The target was a DUF4304 domain-containing protein from Chloroflexota.

Target sequence: MTSEVSPSWQLFIDQHPQCMKVLRQLSNLEWYQTGGWSSFIGPYHAGIYMQVAKGNWYNYGLDGIHFEFGLTQESLDAKTLSIDLHVCHKNLFDREKFNALTIDRLEEVANGWEAEGIRFSRTNLTDRMSLPVRFTKTGFGKQVSAALTQMSELAPIIDDGLNRL

Starting minibinder sequence: MRSRKEKIDLVTDIIAEELKENPPEFIDAEDVEKPARYIGKRAALLFMEMMEQGHTIDKFLELMKLLLDEESLKKVKEKLKEVMK

All structures and binding effects described here were predicted by computation, not measured.

The first trial made three mutations in the binder, Arg42Met/Leu66Val/Leu67Phe. Arg42, on helix 2, lay against the target's Pro43 and Tyr44. On helix 3, Leu66 touched target Phe12, Ile13 and His16, and Leu67 touched Trp9 and Phe12. The variant ranked lower than the starting design. Met42 kept the arginine's partners and Phe67 added target Pro43, but Val66 lost Ile13. Valine may have been too short there, although its effect could not be separated from the others.

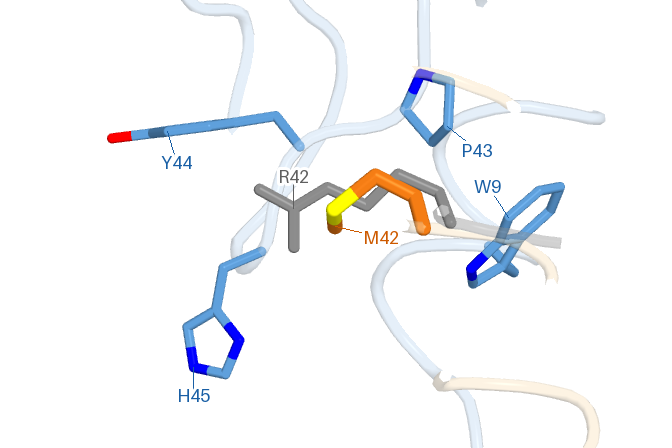
Arg42Met beside target Trp9, Pro43, Tyr44 and His45, with the old side chain gray, the new one orange and target residues blue. Each close-up shows one of several predicted models, with close polar atoms joined by dashes; the description keeps to bonds found in a majority of the models.

Trial 2 tested Arg42Gln alone, again replacing the side chain that met target Pro43 and Tyr44. The ranking hardly moved, and the starting design stayed. Gln42 touched only Pro43, which suggested that neither the positive charge nor the Tyr44 contact was essential.

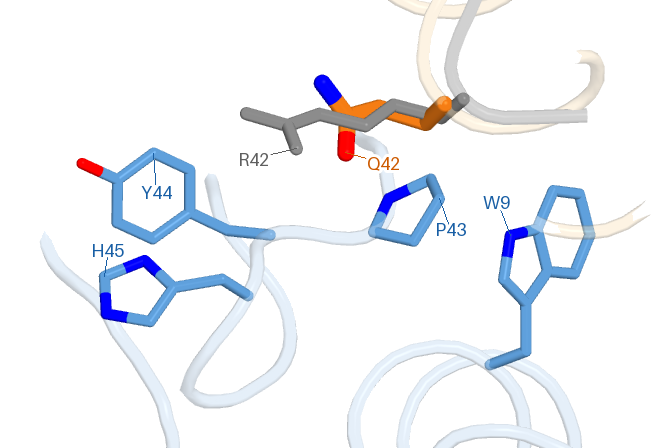
Arg42Gln with target Trp9, Pro43, Tyr44 and His45.

Trial 3 combined Phe26Tyr/Arg42Leu/Leu66Lys. Phe26, in a binder loop, rested on target Phe12 and Ile41 and shared a main-chain hydrogen bond with Ile41. Arg42 met target Pro43 and Tyr44, and Leu66 covered Phe12, Ile13 and His16. This set ranked far lower. The variant could not be placed reliably on the target, so its contacts offered no explanation. One plausible cost was putting a charged lysine against a largely hydrophobic patch.

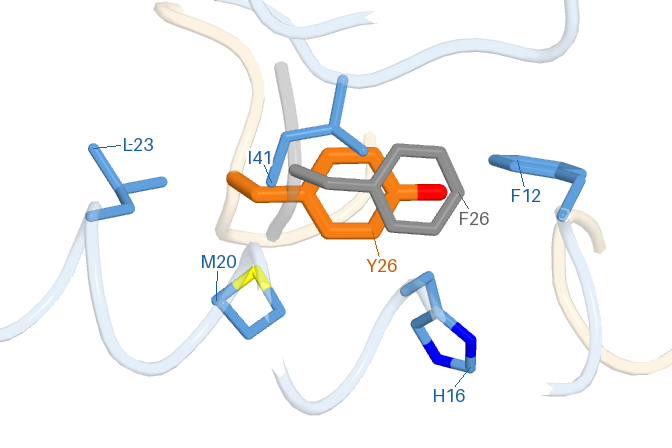
Phe26Tyr, overlaid on the earlier pose, with target Phe12, His16, Met20, Leu23 and Ile41.

In trial 4, Ile39Val/Gln53Leu altered helix 2, where Ile39 touched target Pro43 and Gln53 grazed Glu4. The pair was expected to reduce affinity and was dropped. Val39 contacted target Phe40 instead of Pro43, Leu53 remained marginal, and binder Phe26 lost target Phe12. Removing a methyl group at position 39 may have loosened the packing, with the leucine offering little in return.

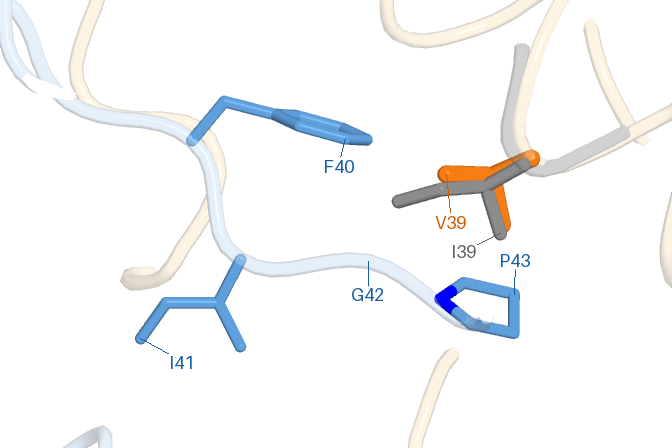
Ile39Val with target Phe40, Ile41, Gly42 and Pro43.

Trial 5 introduced Arg42Gln/Glu49Leu/His55Tyr. Arg42 lay on target Pro43 and Tyr44, Glu49 on helix 2 just reached Ser6, and the loop residue His55 had no consistent partner. The result ranked far below the starting design, and no dependable binding pose emerged. Since Arg42Gln alone had been neutral, the cause probably involved one or both of the other mutations.

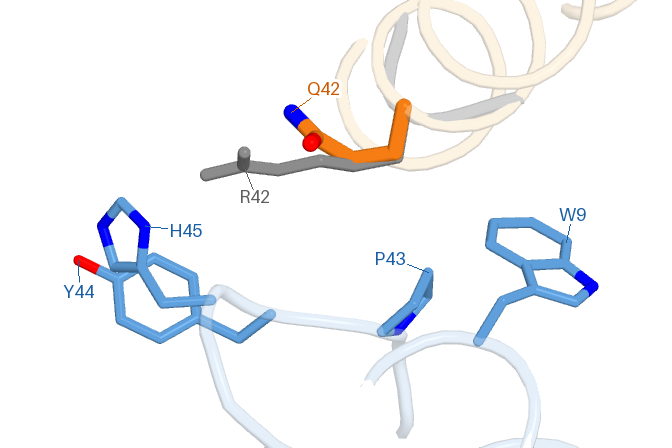
Arg42Gln, overlaid on the earlier pose, with target Trp9, Pro43, Tyr44 and His45.

Phe26Leu/Asp28Gly/Lys34Ser followed in trial 6. Binder Phe26 and Asp28 paired their backbones with Ile41 and Ser39 of a target strand. Asp28 also touched target Leu23 and hydrogen-bonded to Tyr32, while Lys34, on helix 2, brushed Leu62. Predicted affinity fell sharply, and the complex could not be modelled with confidence. Losing an aromatic ring and gaining a flexible glycine could have unsettled the loop's pairing with the strand.

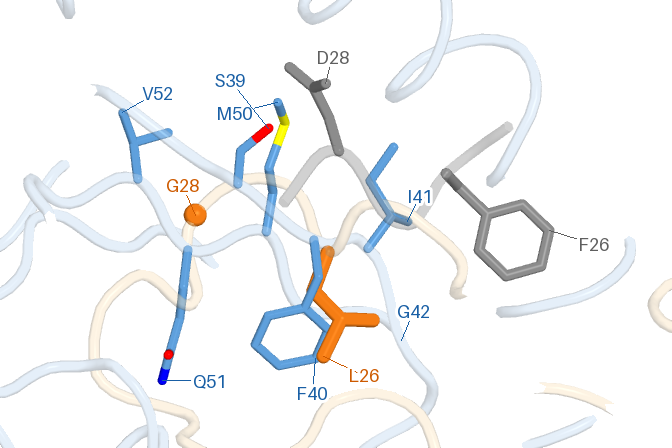
Phe26Leu/Asp28Gly, overlaid on the earlier pose, with target Ser39 to Gly42 and Met50 to Val52.

Trial 7 made the single mutation Ala29Phe in the same loop, where the alanine scarcely reached target Ser38 and Ser39. It ranked higher and became the best design so far. The new ring lay against target Ser38, Ser39, Phe40, Tyr60 and Leu62. It probably buried surface that a methyl group had left uncovered, outweighing the contacts lost between binder Asp28 and target Leu23 and between binder Leu63 and target Val5.

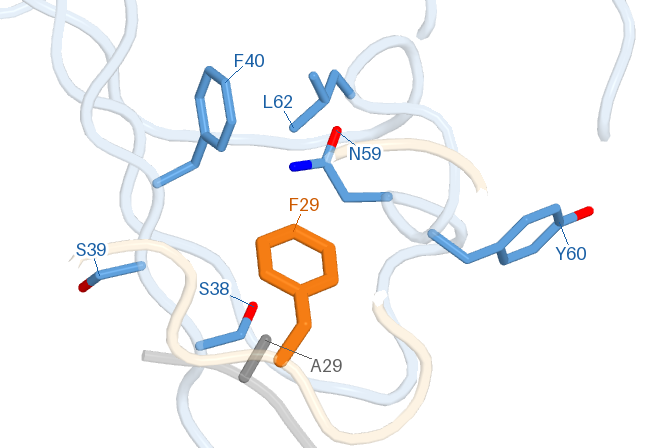
Ala29Phe with target Ser38, Ser39, Phe40, Asn59, Tyr60 and Leu62.

On that background, trial 8 tested Tyr38Phe. This helix 2 tyrosine touched target Phe40, Tyr49 and Leu62 and hydrogen-bonded to the backbone of Pro43. The mutation was expected to reduce affinity, so Tyr38 stayed. Phe38 kept the packing and added target Tyr44, which left the missing hydroxyl and its hydrogen bond as the likely cause.

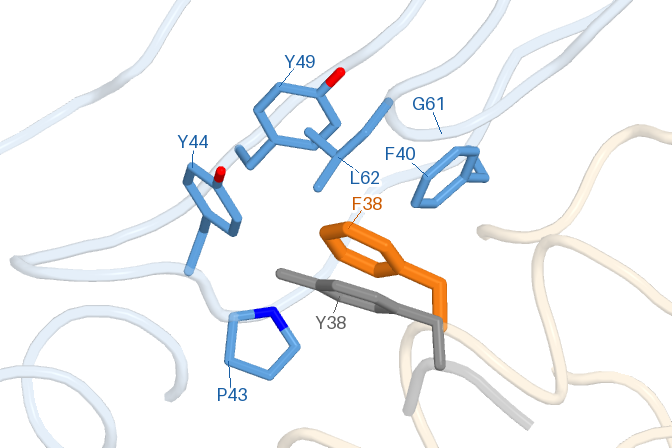
Tyr38Phe with target Phe40, Pro43, Tyr44, Tyr49, Gly61 and Leu62.

Trial 9 changed helix 3 with Met64Val/Leu66Phe. Met64 had touched target Trp9, and Leu66 had touched Phe12, Ile13 and His16. The pair ranked higher, and both mutations were carried forward. Val64 still met Trp9, while Phe66 kept the leucine's partners and reached Trp9 too. Broader aromatic packing may have helped, but so may the compact, less flexible valine.

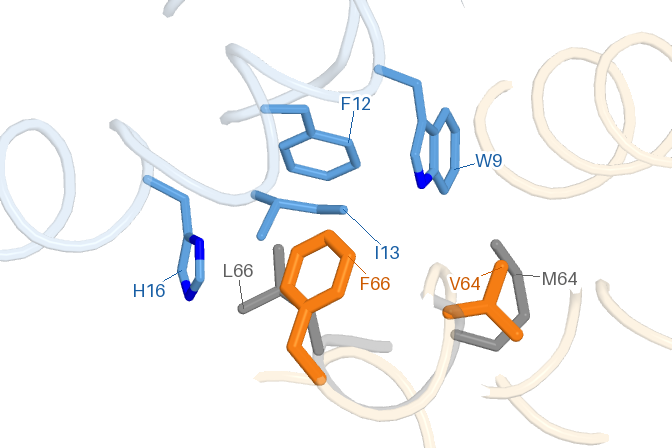
Met64Val/Leu66Phe with target Trp9, Phe12, Ile13 and His16.

In trial 10, Leu63Met replaced a helix 3 residue that touched target Val5 and Ile13 and made a backbone hydrogen bond to Trp9. The ranking was essentially unchanged, and leucine was retained. Met63 kept Ile13 and the hydrogen bond while exchanging Val5 for packing against Trp9, apparently an even trade.

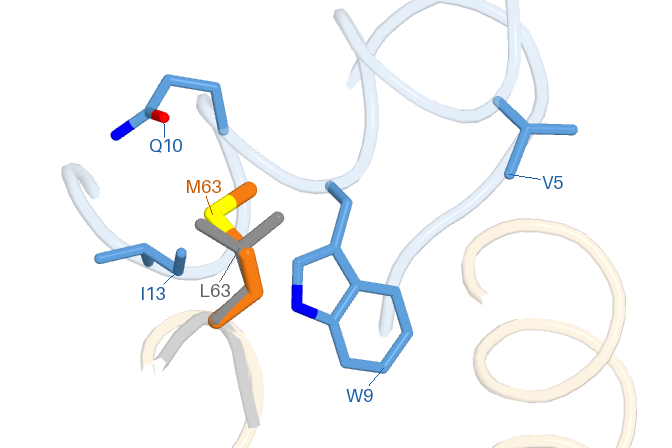
Leu63Met with target Val5, Trp9, Gln10 and Ile13.

Trial 11 applied Tyr38Phe to the design carrying Val64 and Phe66, in which the tyrosine still sat against target Phe40, Tyr49 and Leu62 and bonded to the Pro43 backbone. Once again the variant ranked lower. The phenylalanine added packing with target Pro43 and Tyr44, strengthening the inference that extra nonpolar contact could not replace this hydrogen bond.

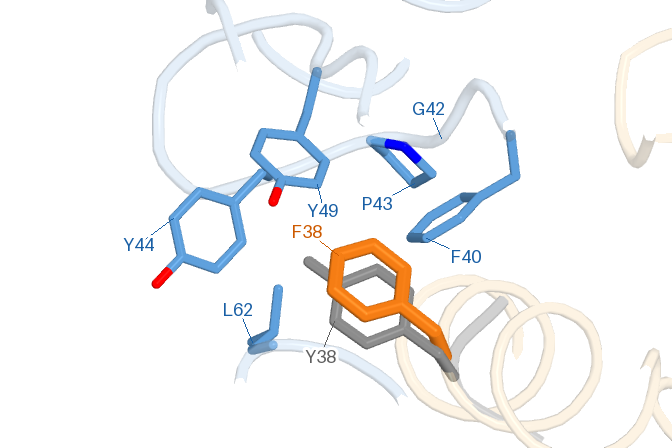
Tyr38Phe with target Phe40, Gly42, Pro43, Tyr44, Tyr49 and Leu62.

Phe66Met, in trial 12, replaced the ring that spanned target Trp9, Phe12, Ile13 and His16. It was expected to reduce affinity and was not kept. Met66 reached only Phe12 and Ile13, and binder Phe26 lost target Phe12. A slender, flexible side chain probably covered this face of the target helix less well.

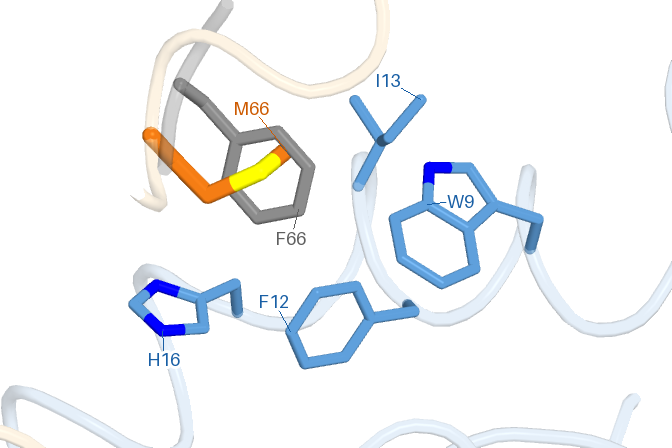
Phe66Met with target Trp9, Phe12, Ile13 and His16.

Trial 13 combined Val32Pro/Gln53Lys/Phe66Leu. Val32, early in helix 2, had no stable target contact, Gln53 now touched target Glu4, and Phe66 covered Trp9, Phe12, Ile13 and His16. The combination was expected to enhance affinity and became the best design so far. Pro32 still had no steady partner, Lys53 only skimmed target Val5, and the restored Leu66 gave up Trp9. Binder Arg42 gained target Tyr44, but binder Phe26 and Ala43 lost Phe12 and Trp9, respectively. These contacts did not explain the gain. Proline might have stiffened the beginning of the helix, or lysine might have complemented the nearby target Glu4, but neither was tested alone.

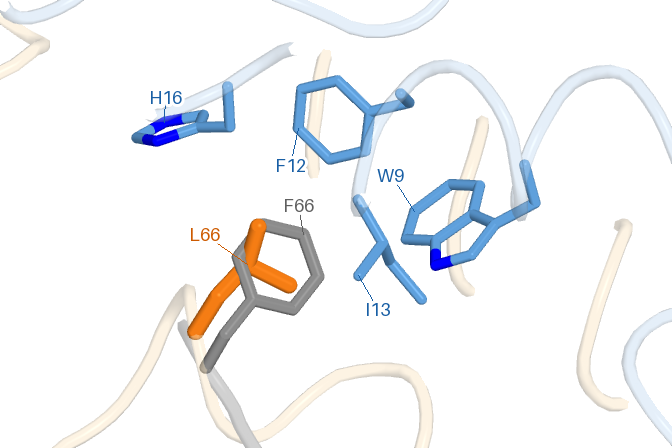
Phe66Leu with target Trp9, Phe12, Ile13 and His16.

Trial 14 repeated Leu63Met, with the leucine now touching target Thr2 and Ile13 and still making its backbone hydrogen bond to Trp9. The variant ranked about level and was not adopted. Met63 lay against target Val5, Trp9 and Ile13 and preserved the bond, so either hydrophobic side chain seemed to serve.

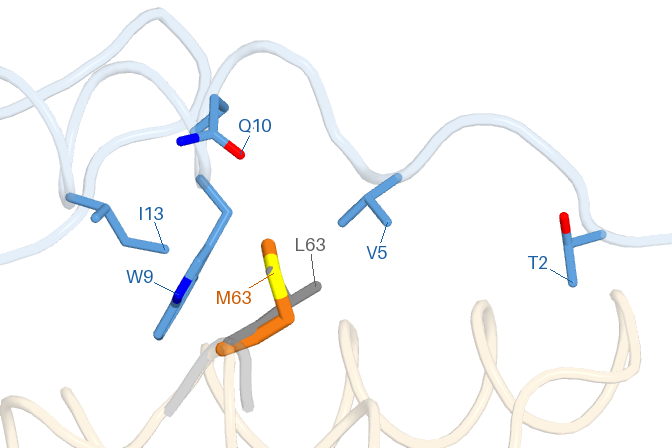
Leu63Met with target Thr2, Val5, Trp9, Gln10 and Ile13.

Trial 15 made Phe26Tyr/Arg42His/Leu63Val. Phe26 by then rested on target His16, Met20 and Ile41, Arg42 on Pro43 and Tyr44, and Leu63 on Thr2 and Ile13. Little change in affinity was predicted, and the best design so far stood. Tyr26 lost Met20 but kept its main-chain bond to Ile41, His42 touched only Pro43, and Val63 only Val5. New contacts from binder Glu25 to target Arg24 and from binder His55 to target Glu4 may have compensated. Tolerance of Tyr26 here pointed toward Arg42Leu or Leu66Lys as the trouble in trial 3, although the backgrounds differed.

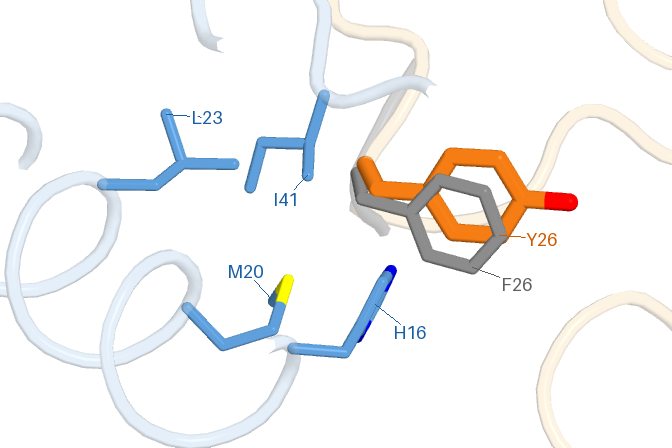
Phe26Tyr with target His16, Met20, Leu23 and Ile41.

In trial 16, Lys53Gly removed a side chain that made only glancing contact with target Val5. The ranking stayed about the same, and lysine remained. Gly53 had no consistent partner, and binder Arg42 shifted from target Tyr44 to His45. This argued against the lysine's charge having driven the gain in trial 13.

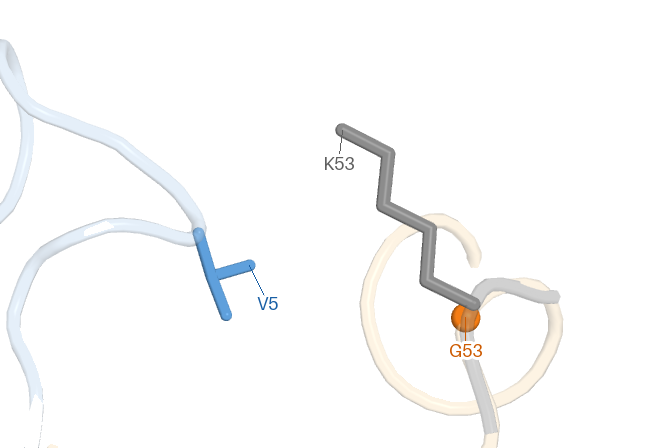
Lys53Gly with target Val5.

The best design overall came from trial 13. It carried Ala29Phe/Val32Pro/Gln53Lys/Met64Val, ranked far higher than the starting design and had a confidently predicted interface.

Final sequence: MRSRKEKIDLVTDIIAEELKENPPEFIDFEDPEKPARYIGKRAALLFMEMMEKGHTIDKFLELVKLLLDEESLKKVKEKLKEVMK

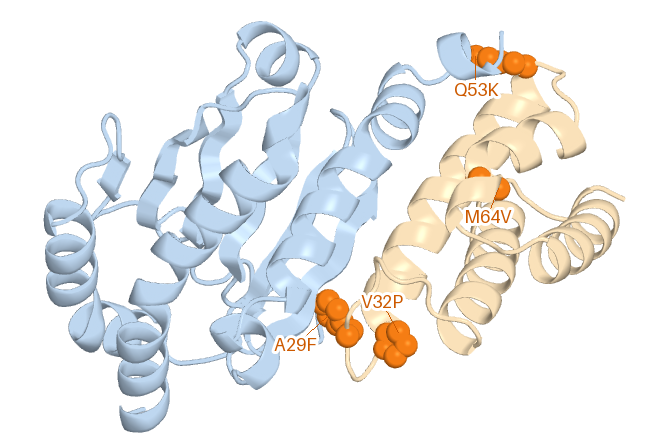
The whole final complex, with the target pale blue, the binder pale orange and side chains that differ from the start as orange spheres.

Taken together, the predictions favored a binder that covered two neighboring surfaces. The first was the target strand from Ser38 to Pro43 and its surroundings. Binder residues 26 and 28 paired with its backbone, with an aromatic ring at 26, Asp28 bonding to target Tyr32, and Glu25 forming a salt bridge with target Arg24. The clearest preferences were for phenylalanine over alanine at binder position 29, against target Phe40 and Leu62, and for tyrosine at 38, with its hydrogen bond to the Pro43 backbone. Binder Pro35 and Ile39 completed the packing around target Phe40.

The second surface, the target helix bearing Trp9, Phe12, Ile13 and His16, was covered by hydrophobic side chains at binder positions 46, 63, 64, 66 and 67. Leucine and methionine served equally at 63, while both leucine and phenylalanine appeared at 66 in improved designs. Position 42 tolerated glutamine, and position 53 even glycine.

The predictions disfavored removing the Tyr38 hydroxyl or replacing Phe66 with methionine. Less certainly, because these mutations came in groups, they also argued against valine or lysine at 66, a shorter side chain at 39, Glu49Leu together with His55Tyr, and trimming the side chains of the strand-pairing loop.